The nanobody covers a largely helical surface of an LTXXQ motif family protein from Bacteroidota, where a tryptophan and several methionines, leucines and isoleucines lie among charged and polar side chains.

Target sequence: MTFTNVSAQAKKLKDTTPEQRAKMQTEWMTTKLALNTSQIQKVSALNLQYAQKNEPIIQSSENKLSKFKKLKALQKEKSNALSQILDAAQYQKYQEIKDQMIQTLKEKRK

Starting nanobody: EVKLVESGGGLVQPGGSLRLSCAASGFNIDNFGMGWYRQTPGKQRDLVADIFVDGKTNYGDSVKGRFTISRDNTKNTVYLQMNSLKPEDTAVYYCAAIFPLLDPFEYWGQGTQVTVSS

Predicted complex (target, then binder):
């Protein structure tokens, strides 16, 4: 059985800046959650804050499982902060999609 | 469960056309950026085209004007229309989904071979 190493080639994470990652996340949330102008400003600041917190973990020499656990913990903190910005329907949609993404990554990262 | 399945590859003569399809199951593509990459033996995968959740597209320089990426969210499918094919386009073509919420990750299909030869 031959597994391609293509999932590990998501190394674009290491080649992007925290600012670029935060911008992508803000654009995604604005589009998919239909954010208003006040929410965009708050979400943009929060996304930058957590992209900056993630950066040393992304750049570290730790193994993939260790990085995944640390990034997941920060994502949980961010989600709690988002609950203060998003309304109930927006937050539910965010959580459902985030959980789907986490599960997809766990299932396919071998 | 979660799958990206590429199809539509094959053998084609130079100047010909192919349309690749990427059917997704287990998740809804309208929440993701989608893209096509290609790889030749011994080389890294190169971006061919991507399309973000807002419909904005991006193309590799060598395929601009010849290839078109599109998505049909109702069929949960992404397409790559490839026109004016050249021998240099010979590669395995991979569909990928971009997962932006966990810091961007790419999830990949198994690939489909495209061969452009006389």

All structures and binding outcomes here come from computation, and none has been measured. Numbering runs sequentially along each chain, without an antibody scheme. Target residues are marked as such, and all others are the binder's. Each variant is compared with its parent, the best design up to that point.

## Variant 1

Q: What does Asp30Ser do in CDR1?

A: Predicted binding is about the same, so the parent stays. Both residues hydrogen-bond to target Lys32 through the backbone, which probably makes the side chain less important.

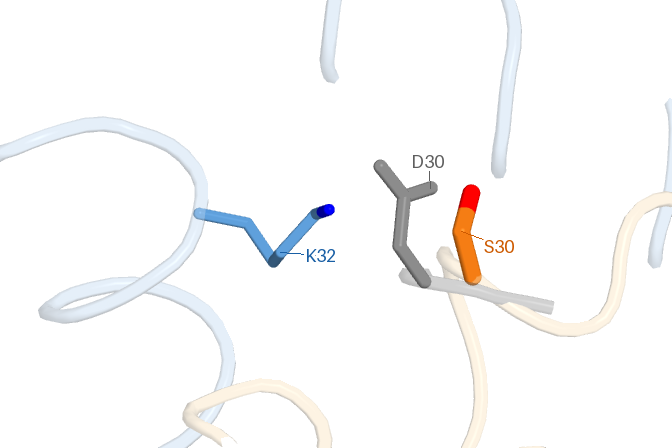
Asp30Ser beside target Lys32, with the old side chain gray, the new one orange and the target blue. Here and below, any dashes link polar atoms that lie close in one sampled model; the discussion ignores those that don't recur across predictions.

## Variant 2

Q: How does Val53Ala in CDR2 fare?

A: It is predicted to weaken binding and is dropped. Val53 rests against target Trp28, Thr31 and Lys32, whereas the alanine variant cannot be placed reliably. A lone methyl group may be too small for this patch.

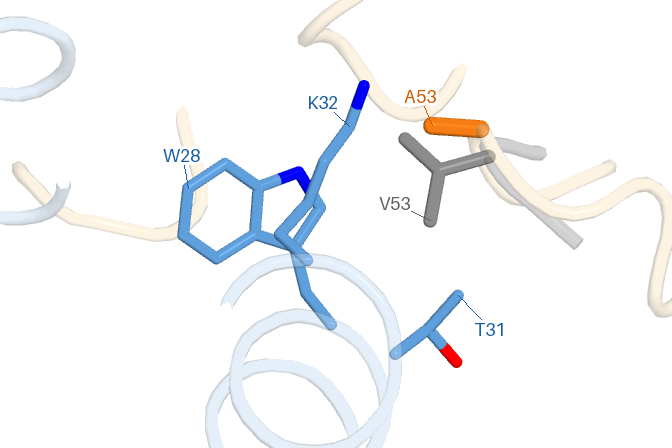
Val53Ala with target Trp28, Thr31 and Lys32.

## Variant 3

Q: What follows from Glu106Gln in CDR3?

A: The mutation is predicted to strengthen binding and is kept. Either side chain only grazes the target near its Gln9 and Ala10, so local contacts do not explain the gain. The binder shifts, bringing Pro104 against target Ile58 and Phe105 against target Phe68.

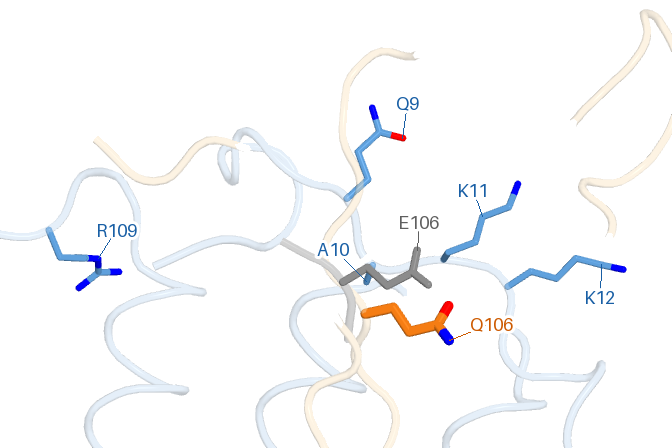
Glu106Gln with target Gln9, Ala10, Lys11 and Lys12.

## Variant 4

Q: What happens with Asp103Leu/Pro104Tyr in CDR3?

A: Together they are predicted to strengthen binding, and both carry forward. Position 103 trades a salt bridge to target Arg21 and a hydrogen bond to target Asn54 for contact with target Leu71. Position 104 moves from target Leu13 and Ile58 to target Thr16 and Met24. New nonpolar packing may outweigh the lost polar bonds, though neither mutation can be credited alone.

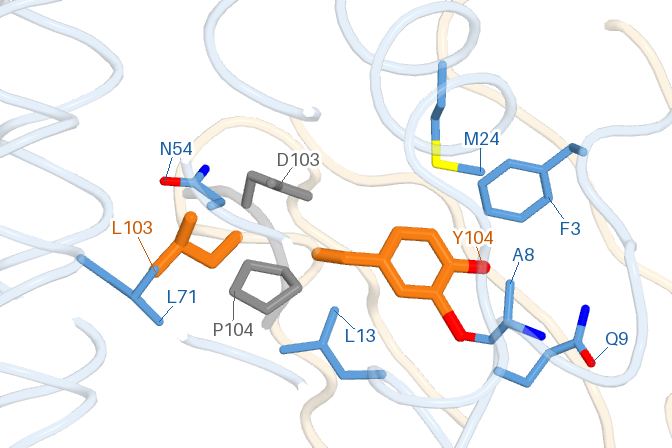
Asp103Leu/Pro104Tyr with target residues including Leu13, Met24, Asn54 and Leu71.

## Variant 5

Q: How does CDR3 respond to Leu101Pro?

A: Proline is predicted to strengthen binding, giving a new parent. Leucine touched target Gln25, Trp28, Met29 and Tyr94. Proline keeps target Trp28, meets target Lys98 and makes a backbone hydrogen bond to target Gln75. Next to Pro100, its ring may hold the loop in a suitable shape.

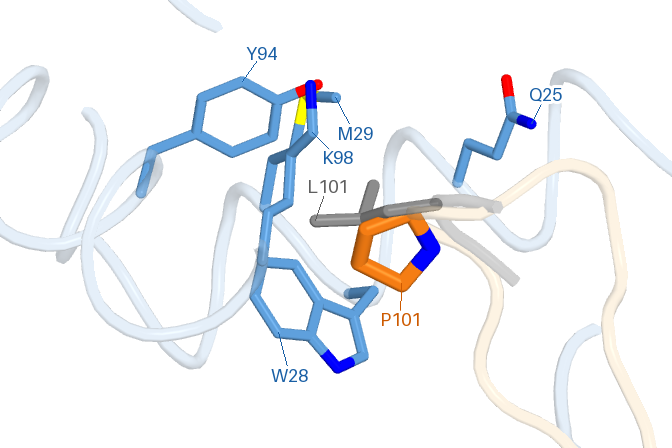
Leu101Pro with target Gln25, Trp28, Met29, Tyr94 and Lys98.

## Variant 6

Q: What comes of Asn31Phe/Phe105Leu, spanning CDR1 and CDR3?

A: The pair is predicted to weaken binding greatly and is discarded. In the parent, Asn31 hydrogen-bonds to target Trp28 and Lys32, while Phe105 lies against target Leu105. The variant has no dependable pose, and this comparison cannot separate the loss of the amide from the loss of the ring.

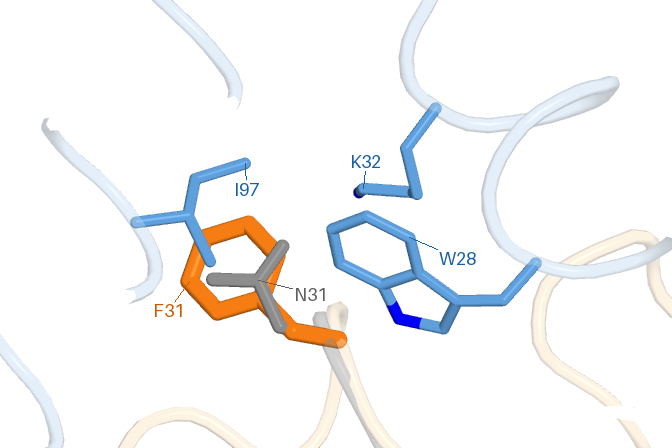
Asn31Phe, laid onto the parent's pose, with target Trp28, Lys32 and Ile97.

## Variant 7

Q: What is the effect of Asp54Ser in CDR2?

A: It is predicted to weaken binding, so the parent stands. Asp54 touches target Thr31 but sits near the like charge of target Glu27. Serine removes that charge, yet only brushes target Thr31, and the shifted binder loses hydrogen bonds from Tyr37 and Gln106 to the target backbone. Those losses may outweigh the relief.

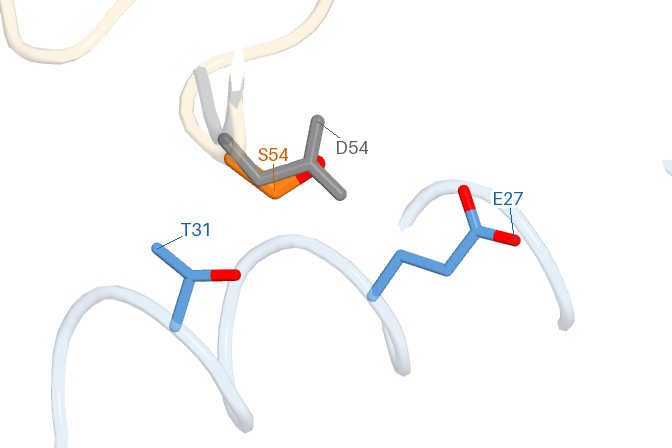
Asp54Ser with target Glu27 and Thr31.

## Variant 8

Q: How does the combination Asn31Phe/Asp54Ser fare?

A: Binding is predicted to weaken sharply, and the pair is dropped. No reliable pose emerges. The result is worse than with Asp54Ser alone, suggesting that Phe31 adds a cost here, perhaps because it lacks asparagine's side-chain hydrogen bond to target Lys32.

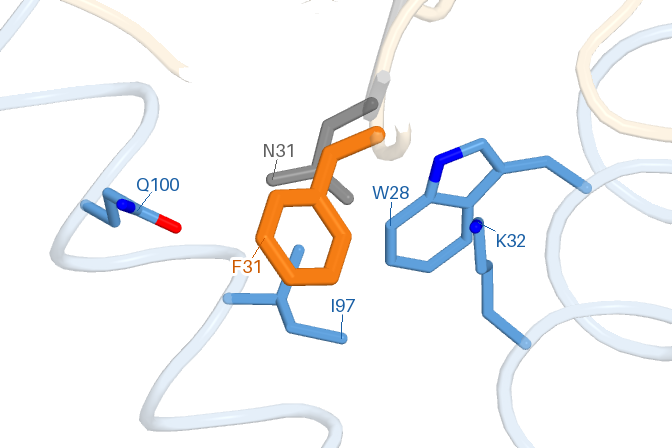
Asn31Phe with target Trp28, Lys32, Ile97 and Gln100.

## Variant 9

Q: What does Phe52Ala/Tyr104Lys do across CDR2 and CDR3?

A: It is predicted to weaken binding and is not kept. Phe52 covered target Ala8, Met24, Glu27 and Trp28, while alanine hardly reaches target Glu27. Tyr104 lay against target Leu13, Thr16 and Met24 and hydrogen-bonded to the backbone of target Gln9, while lysine finds no lasting partner. Losing either ring could account for the decline.

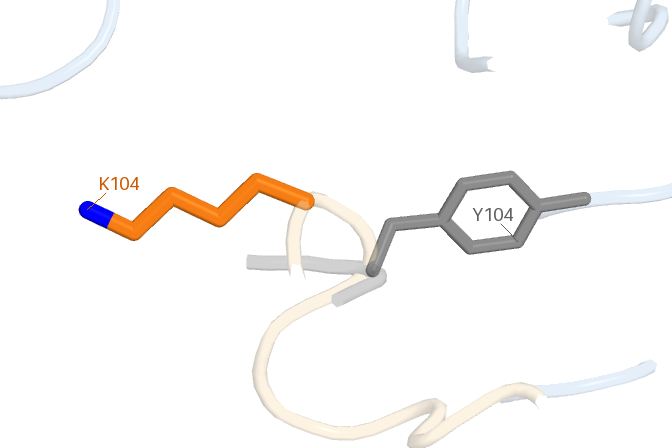
Tyr104Lys, with the parent laid onto the new pose and no target residue near enough to draw.

## Variant 10

Q: What about Phe32Val/Leu102Phe, in CDR1 and CDR3?

A: This variant is predicted to weaken binding severely and is set aside. Both parent residues touch target Met101, and Leu102 also meets target Ile102. Shrinking one and enlarging the other may spoil the fit, but there is no trustworthy pose to show how.

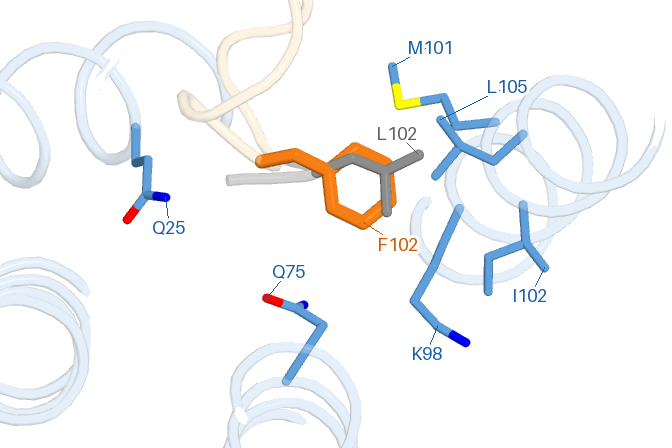
Leu102Phe with target residues including Lys98, Met101 and Ile102.

## Variant 11

Q: How does CDR1 take Asn31Phe/Gly33Lys?

A: Predicted binding is essentially unchanged, and the parent remains. Phe31 loses the hydrogen bond to target Lys32 but keeps the backbone bond to target Trp28 and lies against both residues. Lys33 only skims target Met24. The new packing may offset the lost bond, so phenylalanine's effect at 31 seems to depend on its company.

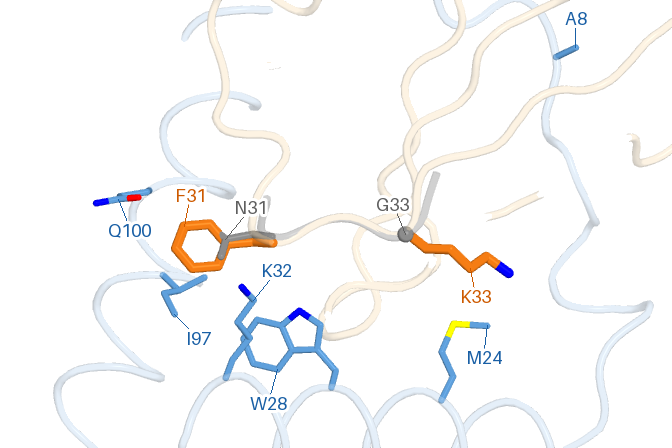
Asn31Phe/Gly33Lys with target residues including Met24, Trp28, Lys32 and Ile97.

## Variant 12

Q: What does Phe105Leu do alone?

A: It is predicted to weaken binding greatly and is rejected. Leucine scarcely reaches target Leu105, where the phenyl ring rested, and the binder shifts, losing hydrogen bonds from Asp30 and Tyr37. The ring's reach probably helps seat CDR3, and its loss could suffice to explain variant 6.

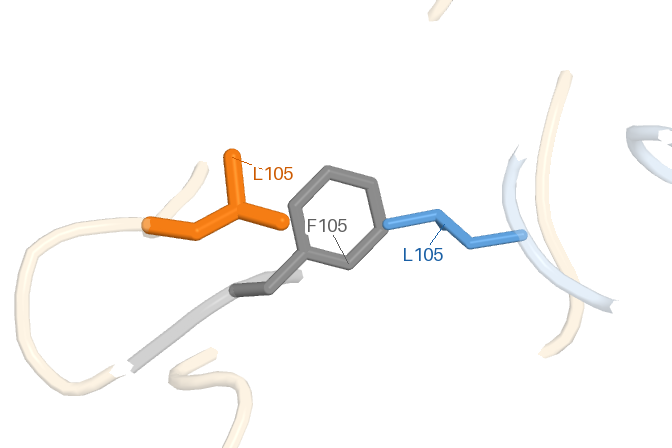
Phe105Leu with target Leu105.

## Variant 13

Q: What results from Pro101Tyr/Tyr104Asp in CDR3?

A: Binding is predicted to weaken markedly, so neither is kept. Tyr101 touches target Gln25, Trp28, Met29 and Met101 but lacks proline's backbone bond to target Gln75. Asp104 retains only a glancing contact with target Leu13. A looser loop, a charge beside nonpolar surface, or both may be responsible.

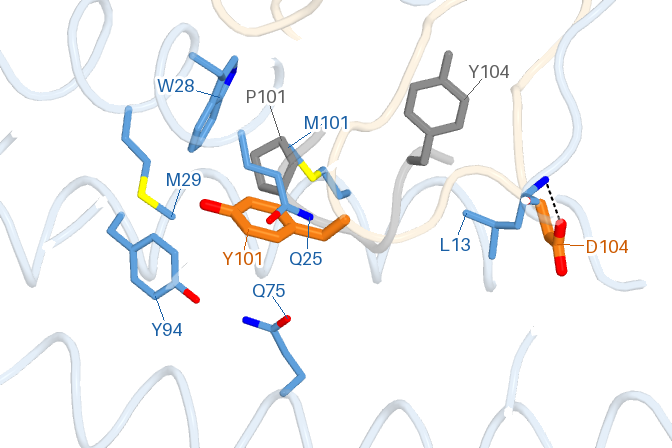
Pro101Tyr/Tyr104Asp with target residues including Leu13, Trp28, Gln75 and Met101.

## Variant 14

Q: How does Gly33Ala/Val53Pro, in CDR1 and CDR2, compare?

A: The pair is predicted to weaken binding by a wide margin and is dropped. Gly33 grazed target Ala8, and alanine makes no stable contact. Pro53 keeps valine's contacts with target Trp28 and Lys32 but loses target Thr31. Proline may distort CDR2, although its effect is not isolated.

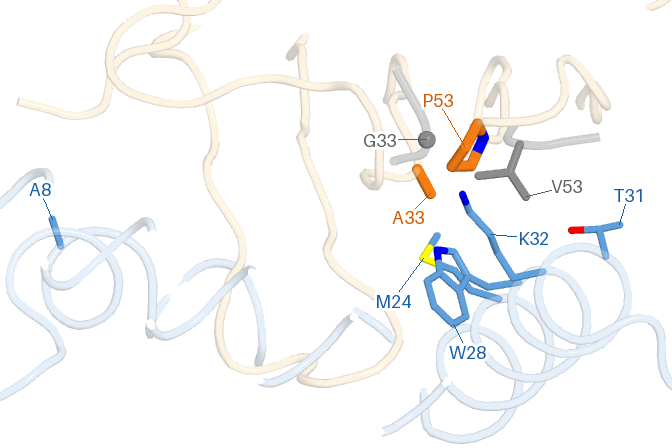
Gly33Ala/Val53Pro with target Ala8, Met24, Trp28, Thr31 and Lys32.

## Variant 15

Q: What happens to CDR3 with Pro101Leu/Leu103Ile?

A: The mutations are predicted to weaken binding substantially, leaving the parent in place. Ile103 touches target Leu71 as leucine did. Leu101 spreads across target residues including Trp28, Tyr94 and Met101, but loses the backbone bond to target Gln75. Read alongside variant 5, this suggests that loop shape matters more than broad contact, though Ile103 may contribute.

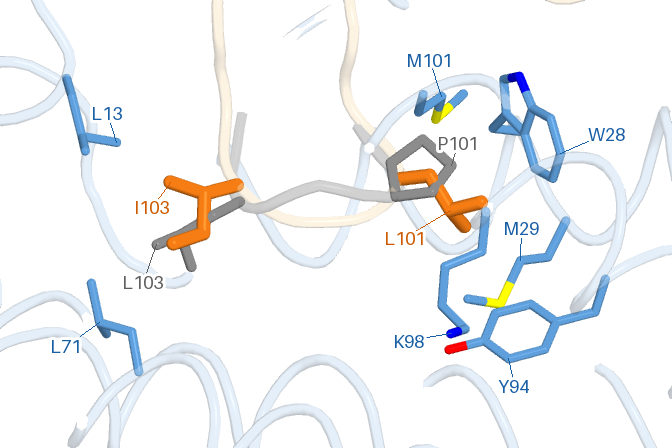
Pro101Leu/Leu103Ile with target residues including Trp28, Leu71, Tyr94 and Met101.

## Variant 16

Q: What does Leu102Phe do by itself?

A: It is predicted to weaken binding steeply and is discarded. Leucine sat against target Met101 and Ile102. The ring keeps the former but leaves the latter for target Tyr94 and Lys98, and both neighboring prolines lose contacts. Its bulk probably displaces the loop, which could also explain variant 10.

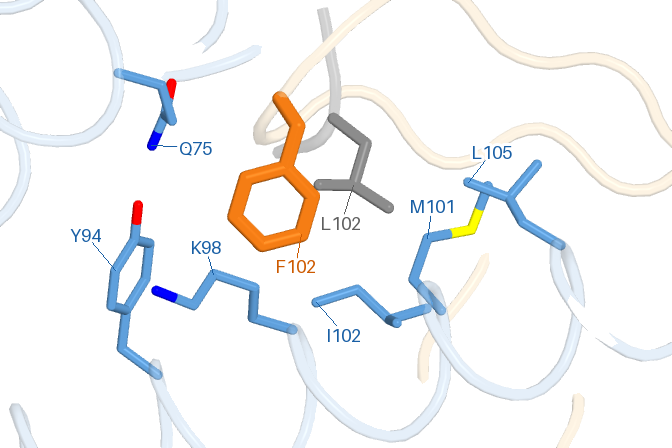
Leu102Phe with target residues including Tyr94, Lys98, Met101 and Ile102.

## Variant 17

Q: What comes of Gly33Leu/Asp54Ser, in CDR1 and CDR2?

A: The pair is predicted to strengthen binding, and both are kept. Leu33 settles against target Met24, which glycine did not reach. Ser54 touches target Thr31, and Lys56 forms a salt bridge with target Glu27, perhaps helped by the aspartate's removal. Since Asp54Ser alone set this same parent back, Leu33 appears to make the difference, by itself or in concert with serine.

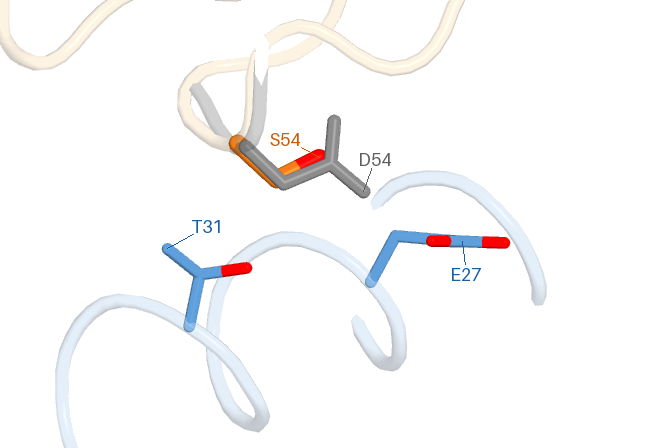
Asp54Ser with target Glu27 and Thr31.

## What the target favors

The best design carries Gly33Leu/Asp54Ser/Leu101Pro/Asp103Leu/Pro104Tyr/Glu106Gln. It is predicted to bind far more strongly than the starting nanobody, with a confidently modelled interface.

Final sequence: EVKLVESGGGLVQPGGSLRLSCAASGFNIDNFLMGWYRQTPGKQRDLVADIFVSGKTNYGDSVKGRFTISRDNTKNTVYLQMNSLKPEDTAVYYCAAIFPPLLYFQYWGQGTQVTVSS

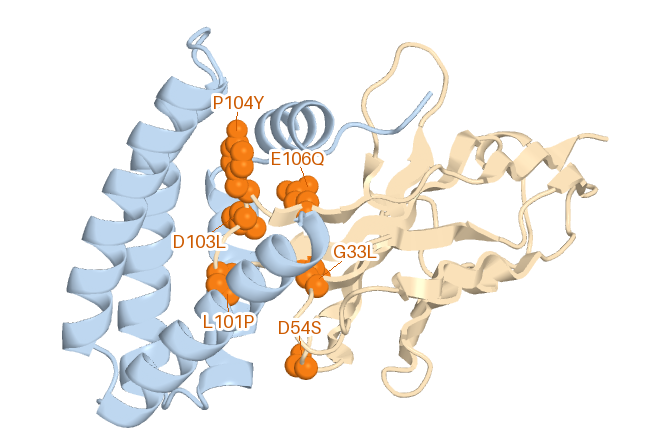
The final complex, with the target pale blue, the binder pale orange and side chains that differ from the start as orange spheres.

The predictions favor a mostly nonpolar CDR3 with a well-defined shape. Pro100 and Pro101 sit against target Trp28, leucine suits position 102 beside target Ile102, and an aromatic ring suits position 105 against target Met101 and Leu105. Leu103 and Tyr104 are favored as a pair, although their partners change with the pose, and neutral glutamine is preferred to glutamate at 106.

In the other loops, the predictions favor hydrophobic cover of target Met24 by Leu33 and Phe52, and valine at 53 against target Trp28, Thr31 and Lys32. Positions 30 and 31 supply backbone hydrogen bonds, Lys56 pairs with target Glu27, and Ser54 is favored only in the company of Leu33.

The clearest things to avoid are shrinking Val53 or Phe105, putting a ring at 102 and returning to leucine at 101. Charged residues at 104, alanine at 52 and proline at 53 also look unfavorable, with less certainty because each appears only alongside another mutation.